Interviewer: The target is a bacterial protein with a Nudix hydrolase domain.

Its sequence is: MYTYEYPHPAVTADCLVFVRTENGLYLLLIQRKHDPCKNMWAFPGGFMNIDETTEDAARRELEEETGLKVKELHRINVFDAVGRDPRERVITVAYYTIVDGLTEVRGRDDAAAAEWFPIDNLPPLAFDHDTILLEAKGLLCVE

The starting design, a 71-residue minibinder, is: GREFTESDAVRLKIAAHMILQEIVEESGGDPRVIRAIAEASERLERRARNPYARRAFEQLAMYFRMRLEQQ

Predicted structure:
């Protein structure tokens, strides 16, 4: 447990993992086990530890929740809208990567499931992840 | 300013999902309750003038439609 003289936001890191296939672009999502947004789909991610970078946190959470290991992550942006998380003041740093081919993934730890979805047929997304995805699509030049 | 923002829509979606999910759980997952919620969300989506609000209602409707079909 940590205490601070001044209020601090929590920081999370999220990772958008894409794969290009003959049938188009797919995105890796995990299904949330707990409220808020229980049973909704979200990017892999979670709270950073005090002794790691947000990129390290994104990579660690991706592996913990899906089993997928990736080498390079590219920063999309910081998303800091007040109220984007009802639990507390949360700022997230979002990353993306493009991997080779569809890889078997399995929901682990705090994820009920993990699955690849075609980008043109996504389930409803948790939190402000629609906004984050739109920005990522701009970086990848995807409609 | 009185403009409904993208952030307002995210808050709406999260709050509505939590409340509506509680109602569904209290009903024991009654498909008639789930369907009523999905249909109401679809009506609100069609009536929404603000594009962010419309998207939020669309996502709520999709969620409850998907839940209905899993039963």
């Amino acid at each position: 447990m940590y205490t601070y003289e001044y209020p601090h936001p929590a920081v999370t890191a999220d990772c958008l993992v894409f794969v290009r296939t003959e049938n188009g672009l797919y995105l890796l999502l995990i299904q949330r086990k707990h409220d808020p947004c229980k049973n909704m789909w979200a990017f892999p991610g979670g709270f950073m530890n005090i002794d790691e970078t947000t990129e390290d946190a994104a990579r660690r959470e991706l592996e913990e929740e899906t089993g997928l290991k990736v080498k390079e992550l590219h920063r999309i942006n910081v998303f800091d809208a007040v109220g984007r998380d009802p639990r507390e003041r949360v700022i997230t740093v979002a990353y993306y990567t493009i991997v080779d081919g569809l890889t078997e993934v399995r929901g682990r730890d705090d994820a009920a499931a993990a699955e690849w979805f075609p980008i043109d047929n996504l389930p409803p997304l948790a939190f402000d992840h629609d906004t984050i995805l739109l920005e990522a699509k701009g970086l990848l030049c995807v409609e | 300013g009185r403009e409904f923002t993208e952030s307002d829509a995210v808050r709406l979606k999260i709050a509505a999902h939590m409340i509506l999910q509680e109602i569904v759980e209290e009903s024991g997952g009654d498909p008639r309750v789930i369907r009523a919620i999905a249909e109401a969300s679809e009506r609100l989506e069609r009536r929404a003038r603000n594009p962010y609000a419309r998207r939020a209602f669309e996502q709520l409707a999709m969620y409850f439609r998907m839940r209905l079909e899993q039963q």

Where does it sit?

Designer: Binder helices 1 and 3 lie against a site made mostly of loops, spanning target residues D35 to M40, A81 to P86 and L122 to T131. All structures and binding effects here are computed, and none has been checked by experiment.

Interviewer: Binder K13, in helix 1, hydrogen-bonds to the backbone of target L125 and F127. What does K13L do?

Designer: The mutant is far less likely to bind, by the model, and has no reliable placement. Leucine's side chain cannot donate hydrogen bonds, so an anchor is probably lost.

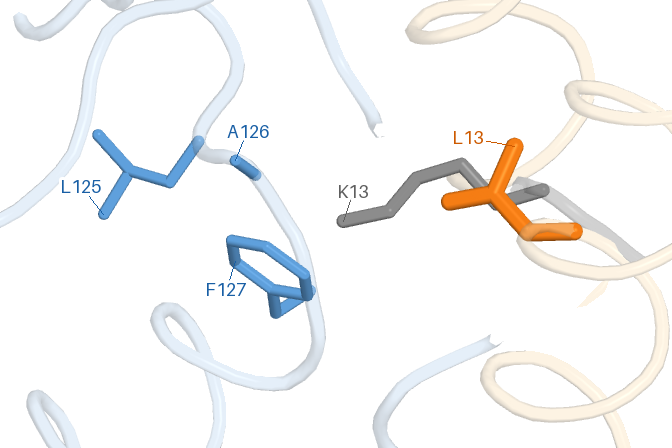
K13L beside target L125, A126 and F127, with the old side chain gray, the new one orange and target residues blue. Only one of the repeated predictions is pictured each time, with dashes for its possible hydrogen bonds; the text goes by what most predictions agree on, which may be fewer bonds.

Interviewer: What about L44A, in helix 2, where the leucine makes no lasting target contact?

Designer: It comes out ahead in the prediction and becomes the working design. A44 makes no lasting contact either, but binder V10 now rests against target R84, and binder H17 hydrogen-bonds to the backbone of target K38. The helices may settle differently around the smaller side chain.

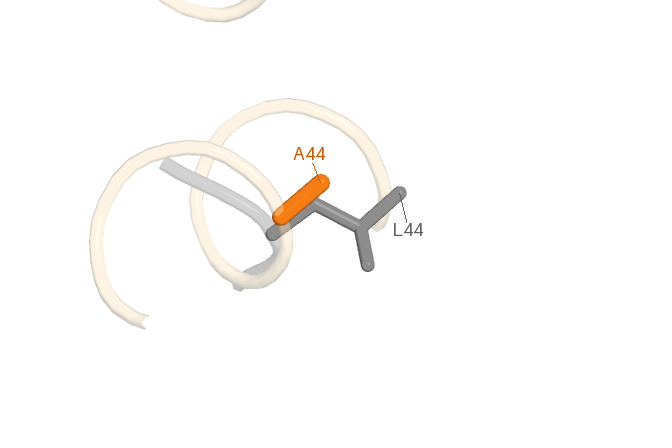
L44A, with no target residue near enough to draw.

Interviewer: Binder I14 nestles against target C37, P86 and F127, while A40 in helix 2 has no stable target partner. How do I14Q and A40L fare together?

Designer: Computed binding goes down sharply, and the pose becomes uncertain. Polar glutamine may suit that nonpolar patch poorly, or leucine may crowd the binder's fold; the pair doesn't separate these possibilities.

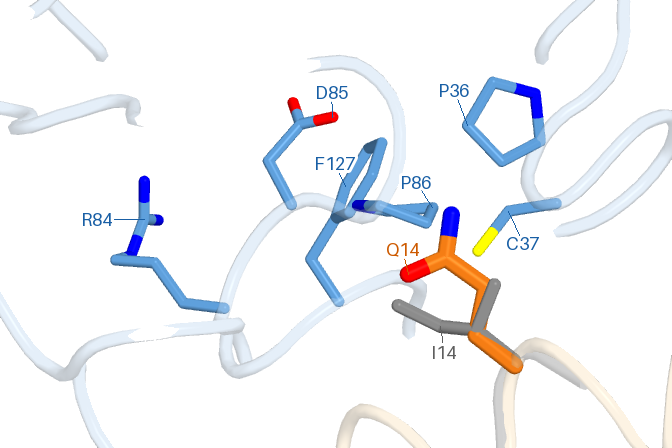
I14Q laid onto the earlier pose, with target P36, C37, R84, D85, P86 and F127.

Interviewer: Binder V10 touches target R84, F127 and D128. What happens with V10K?

Designer: The predicted effect is strongly negative, with no dependable arrangement of the complex. Despite the acidic D128 nearby, a long, charged side chain may be hard to accommodate between F127 and the positive R84.

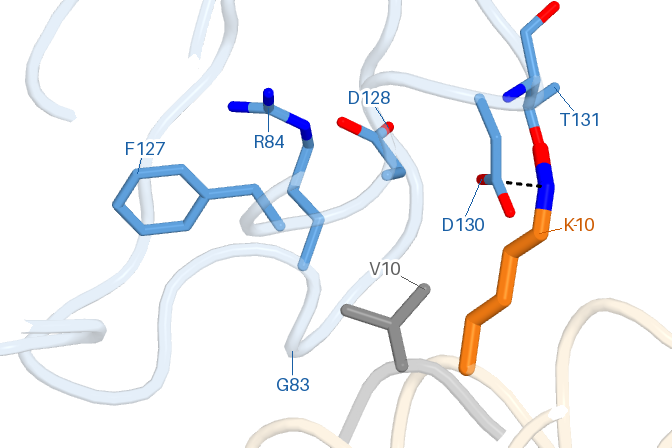
V10K among target G83, R84, F127, D128, D130 and T131.

Interviewer: And K13G, at the lysine that bonds to the backbone of target L125 and F127?

Designer: It falls far behind in the prediction, and the model cannot place it with confidence. Glycine may also loosen the helix, but what it shares with leucine is the missing amino group, which suggests those hydrogen bonds matter.

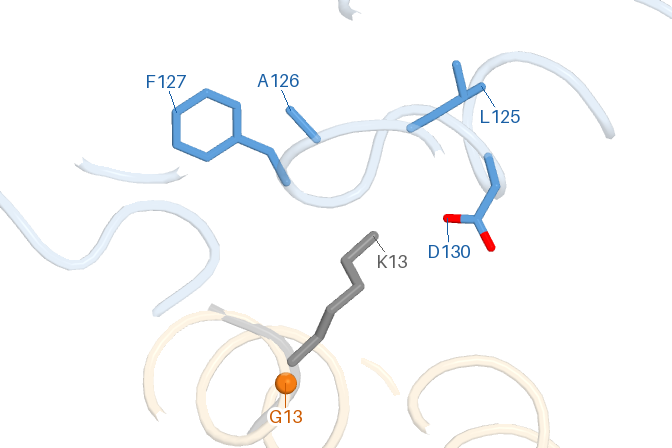
K13G laid onto the earlier pose, with target L125, A126, F127 and D130.

Interviewer: Binder E6 touches and hydrogen-bonds to target T131, and Q59 in helix 3 lies against target P124. What of E6T with Q59V?

Designer: This mutant is predicted to bind more weakly. V59 still meets P124, but T6 has no steady contact, and binder M18 loses its contact with target D35. Threonine may be too short to reach T131, though either substitution could be responsible.

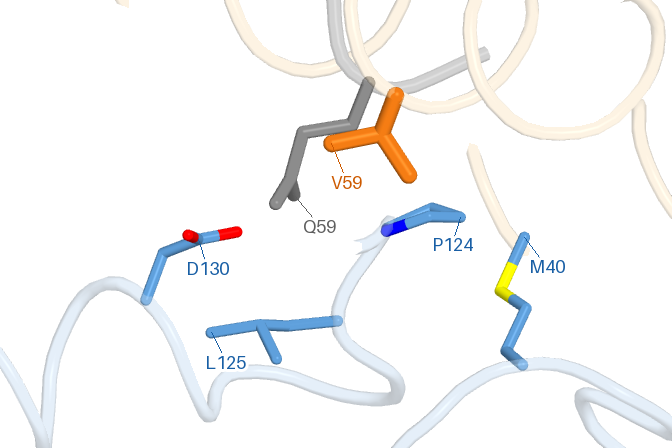
Q59V near target M40, P124, L125 and D130.

Interviewer: R55, in helix 3, forms a salt bridge with target D130. How does R55P compare?

Designer: By the model, it is much less likely to bind. P55 has no consistent contact with the target. Proline removes the charge pair and may distort the helix, and both could contribute.

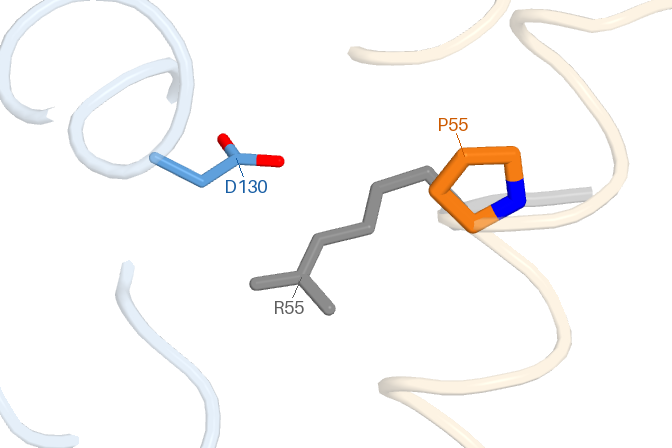
R55P beside target D130.

Interviewer: Further along that helix, R67 has no regular contact with the target. What does R67L do?

Designer: Computed binding goes up, so the working design now carries L44A and R67L. L67 doesn't engage the target either, but binder E25 gains a salt bridge with target K38. The benefit looks indirect, and the contacts don't show how it arises.

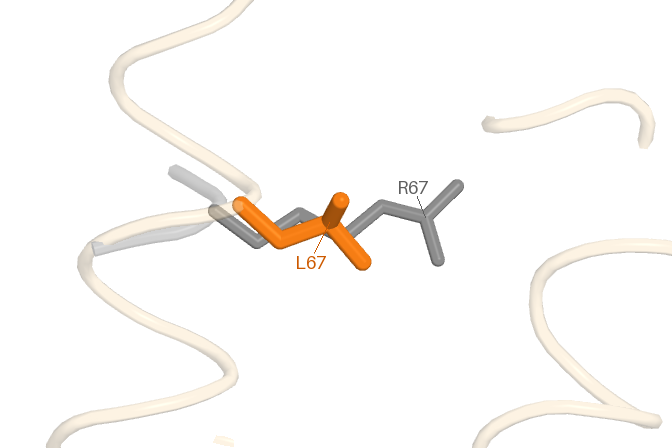
R67L, with no target residue within drawing range.

Interviewer: Binder M62 leans on target P124. What about M62S?

Designer: The prediction is essentially unchanged, and the working design keeps methionine. Serine still touches P124, so a large nonpolar side chain seems unnecessary here.

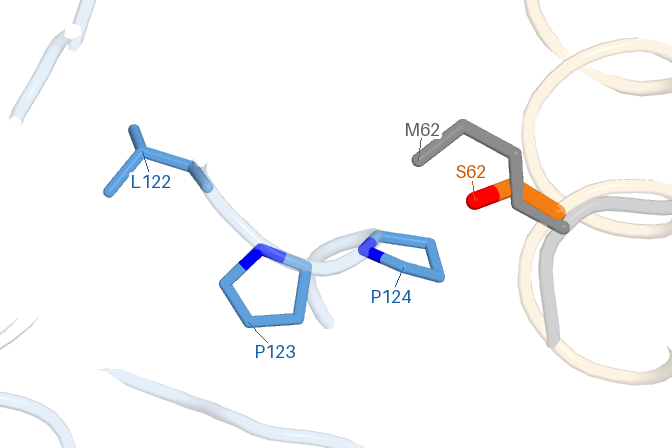
M62S alongside target L122, P123 and P124.

Interviewer: And E6R, at the glutamate that touches and hydrogen-bonds to target T131?

Designer: It comes out about level in the prediction, so E6 stays. Arginine lies against T131 without the hydrogen bond, and binder S7 loses its bond to the backbone of target V82. Neither bond appears essential, nor does a negative charge at this position.

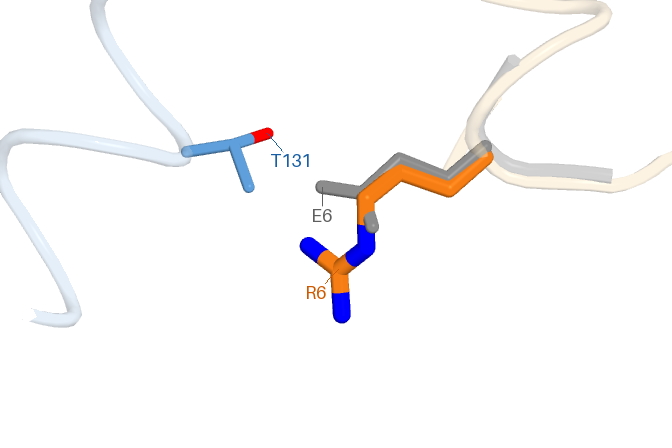
E6R beside target T131.

Interviewer: Binder H17 fits against target C37, K38 and M40 and hydrogen-bonds to the K38 backbone. What does H17L give?

Designer: A large drop in computed binding. Leucine keeps C37 and M40 but loses K38. Binder I14 also parts from target C37, and binder M18 from target D35 and P36. Binder R11 gains packing against target V82, and binder Q21 bonds to the K38 backbone, but these apparently cannot replace histidine's combination of shape and polarity.

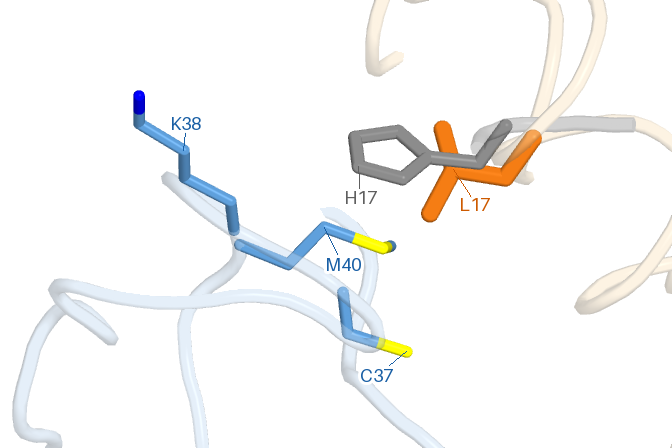
H17L with target C37, K38 and M40.

Interviewer: Suppose E6Q and H17F come together, changing the residue at target T131 and the one at target C37, K38 and M40?

Designer: That mutant is predicted to bind far more weakly, and its position on the target is unresolved. Phenylalanine offers a ring without histidine's hydrogen bonding. Since position 6 tolerates arginine, H17F is the likelier cause, though it isn't isolated.

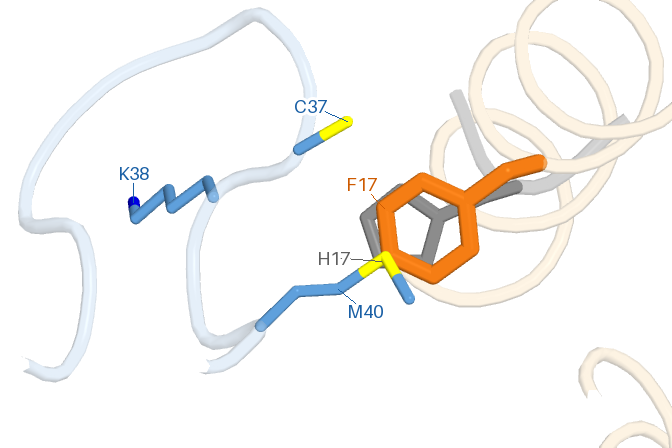
H17F next to target C37, K38 and M40.

Interviewer: E25, in helix 1, has that salt bridge with target K38. How does E25Y fare?

Designer: It lands far behind in the prediction, with no trustworthy pose to inspect. Tyrosine is bulky and neutral, so losing the charge partner for K38 is a plausible reason.

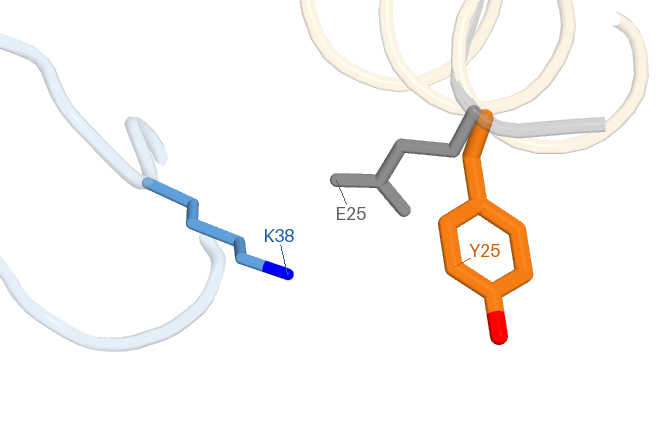
E25Y laid onto the earlier pose, with target K38.

Interviewer: What about H17M, at the histidine that meets target C37 and M40 and bonds to the K38 backbone?

Designer: The predicted effect is large and negative. Methionine retains only M40, and binder M18 loses target P36, although binder Q21 again picks up the K38 backbone. A flexible nonpolar chain seems a poor substitute for a compact ring that can hydrogen-bond.

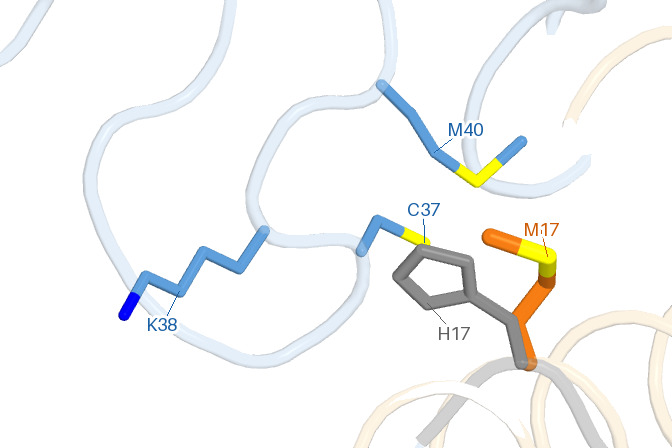
H17M facing target C37, K38 and M40.

Interviewer: Y63, in helix 3, rests on target N39 and M40. What happens with Y63M?

Designer: Computed binding goes down steeply. M63 holds M40 but not N39. Binder Q59 gains a hydrogen bond to target D130, while binder S7 loses target V82 and binder M18 loses target D35 and P36. The broad tyrosine ring may help seat the whole binder.

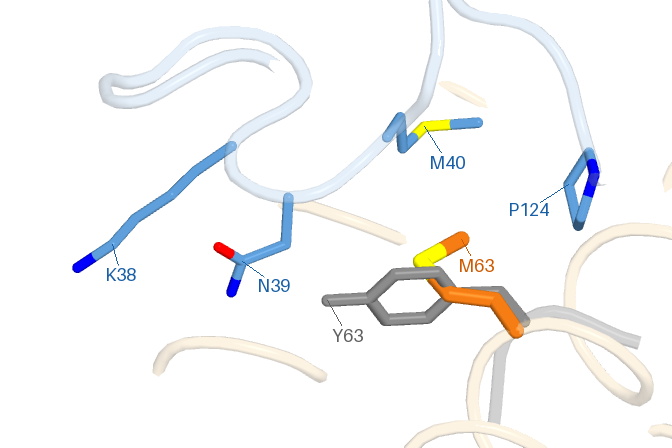
Y63M near target K38, N39, M40 and P124.

Interviewer: E45, in helix 2, has no persistent target contact. And E45A?

Designer: By the model, it is about as likely to bind as the working design, which keeps E45. Alanine forms no steady contact either, as one might expect away from the interface.

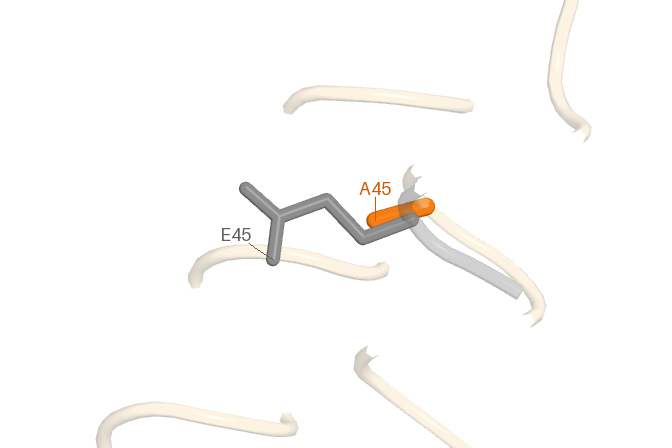
E45A, with no target residue close enough to show.

Interviewer: Binder A9 has no stable target contact, and V10 now lies against target F127 and D128. What do A9G and V10H do together?

Designer: The mutant is predicted to bind more tightly, and both substitutions join the working design. H10 keeps F127 and D128 and adds hydrogen bonds to target D130 and T131. G9 has no steady partner, and binder M66 loses target P124. Histidine may supply packing and polar bonds in a shape that lysine cannot, but its effect isn't separated from glycine's.

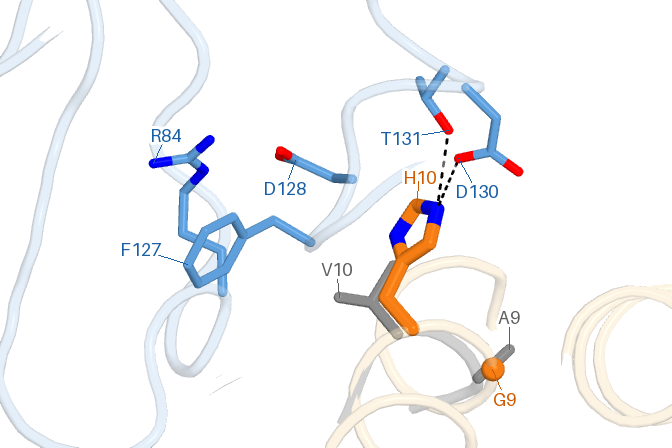
V10H and A9G with target R84, F127, D128, D130 and T131.

Interviewer: Which design ranks highest overall?

Designer: That one, carrying A9G, V10H, L44A and R67L. It comes out far ahead of the start in the prediction, with a confidently modelled interface.

Its sequence is: GREFTESDGHRLKIAAHMILQEIVEESGGDPRVIRAIAEASERAERRARNPYARRAFEQLAMYFRMLLEQQ

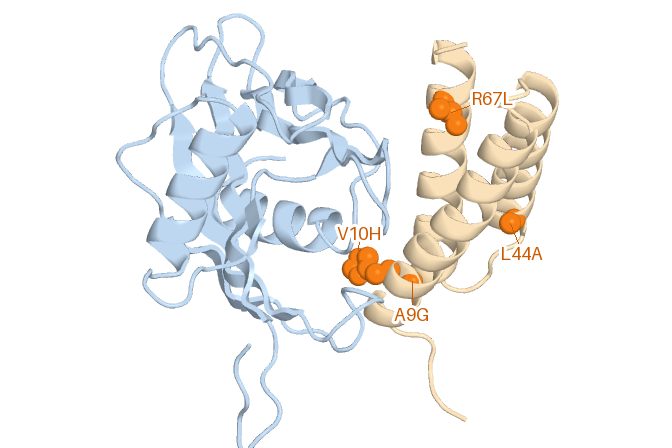
The whole final complex, with the target pale blue, the binder pale orange and side chains that differ from the start as orange spheres.

Interviewer: So what does this target want from a binder?

Designer: The predictions favor a helix 1 that combines packing with hydrogen bonds to the target's loop backbones. That means lysine at 13 for target L125 and F127, and histidine at 17 for target C37, K38 and M40. Nonpolar I14 covers target C37, P86 and F127, and histidine at 10 reaches target D130 and T131, though the evidence for both comes from paired substitutions. Binder R11 and M18 also make contacts, but no mutant tests them.

Around that core, the model favors an acidic residue at 25 for target K38, a basic one at 55 for target D130, and tyrosine at 63 against target N39 and M40. Away from the interface it prefers alanine at 44 and leucine at 67, while binder positions 6, 45 and 62 tolerate some change. The predictions argue against lysine at 10, tyrosine at 25, proline at 55, methionine at 63, and giving up the hydrogen-bonding side chains at 13 and 17.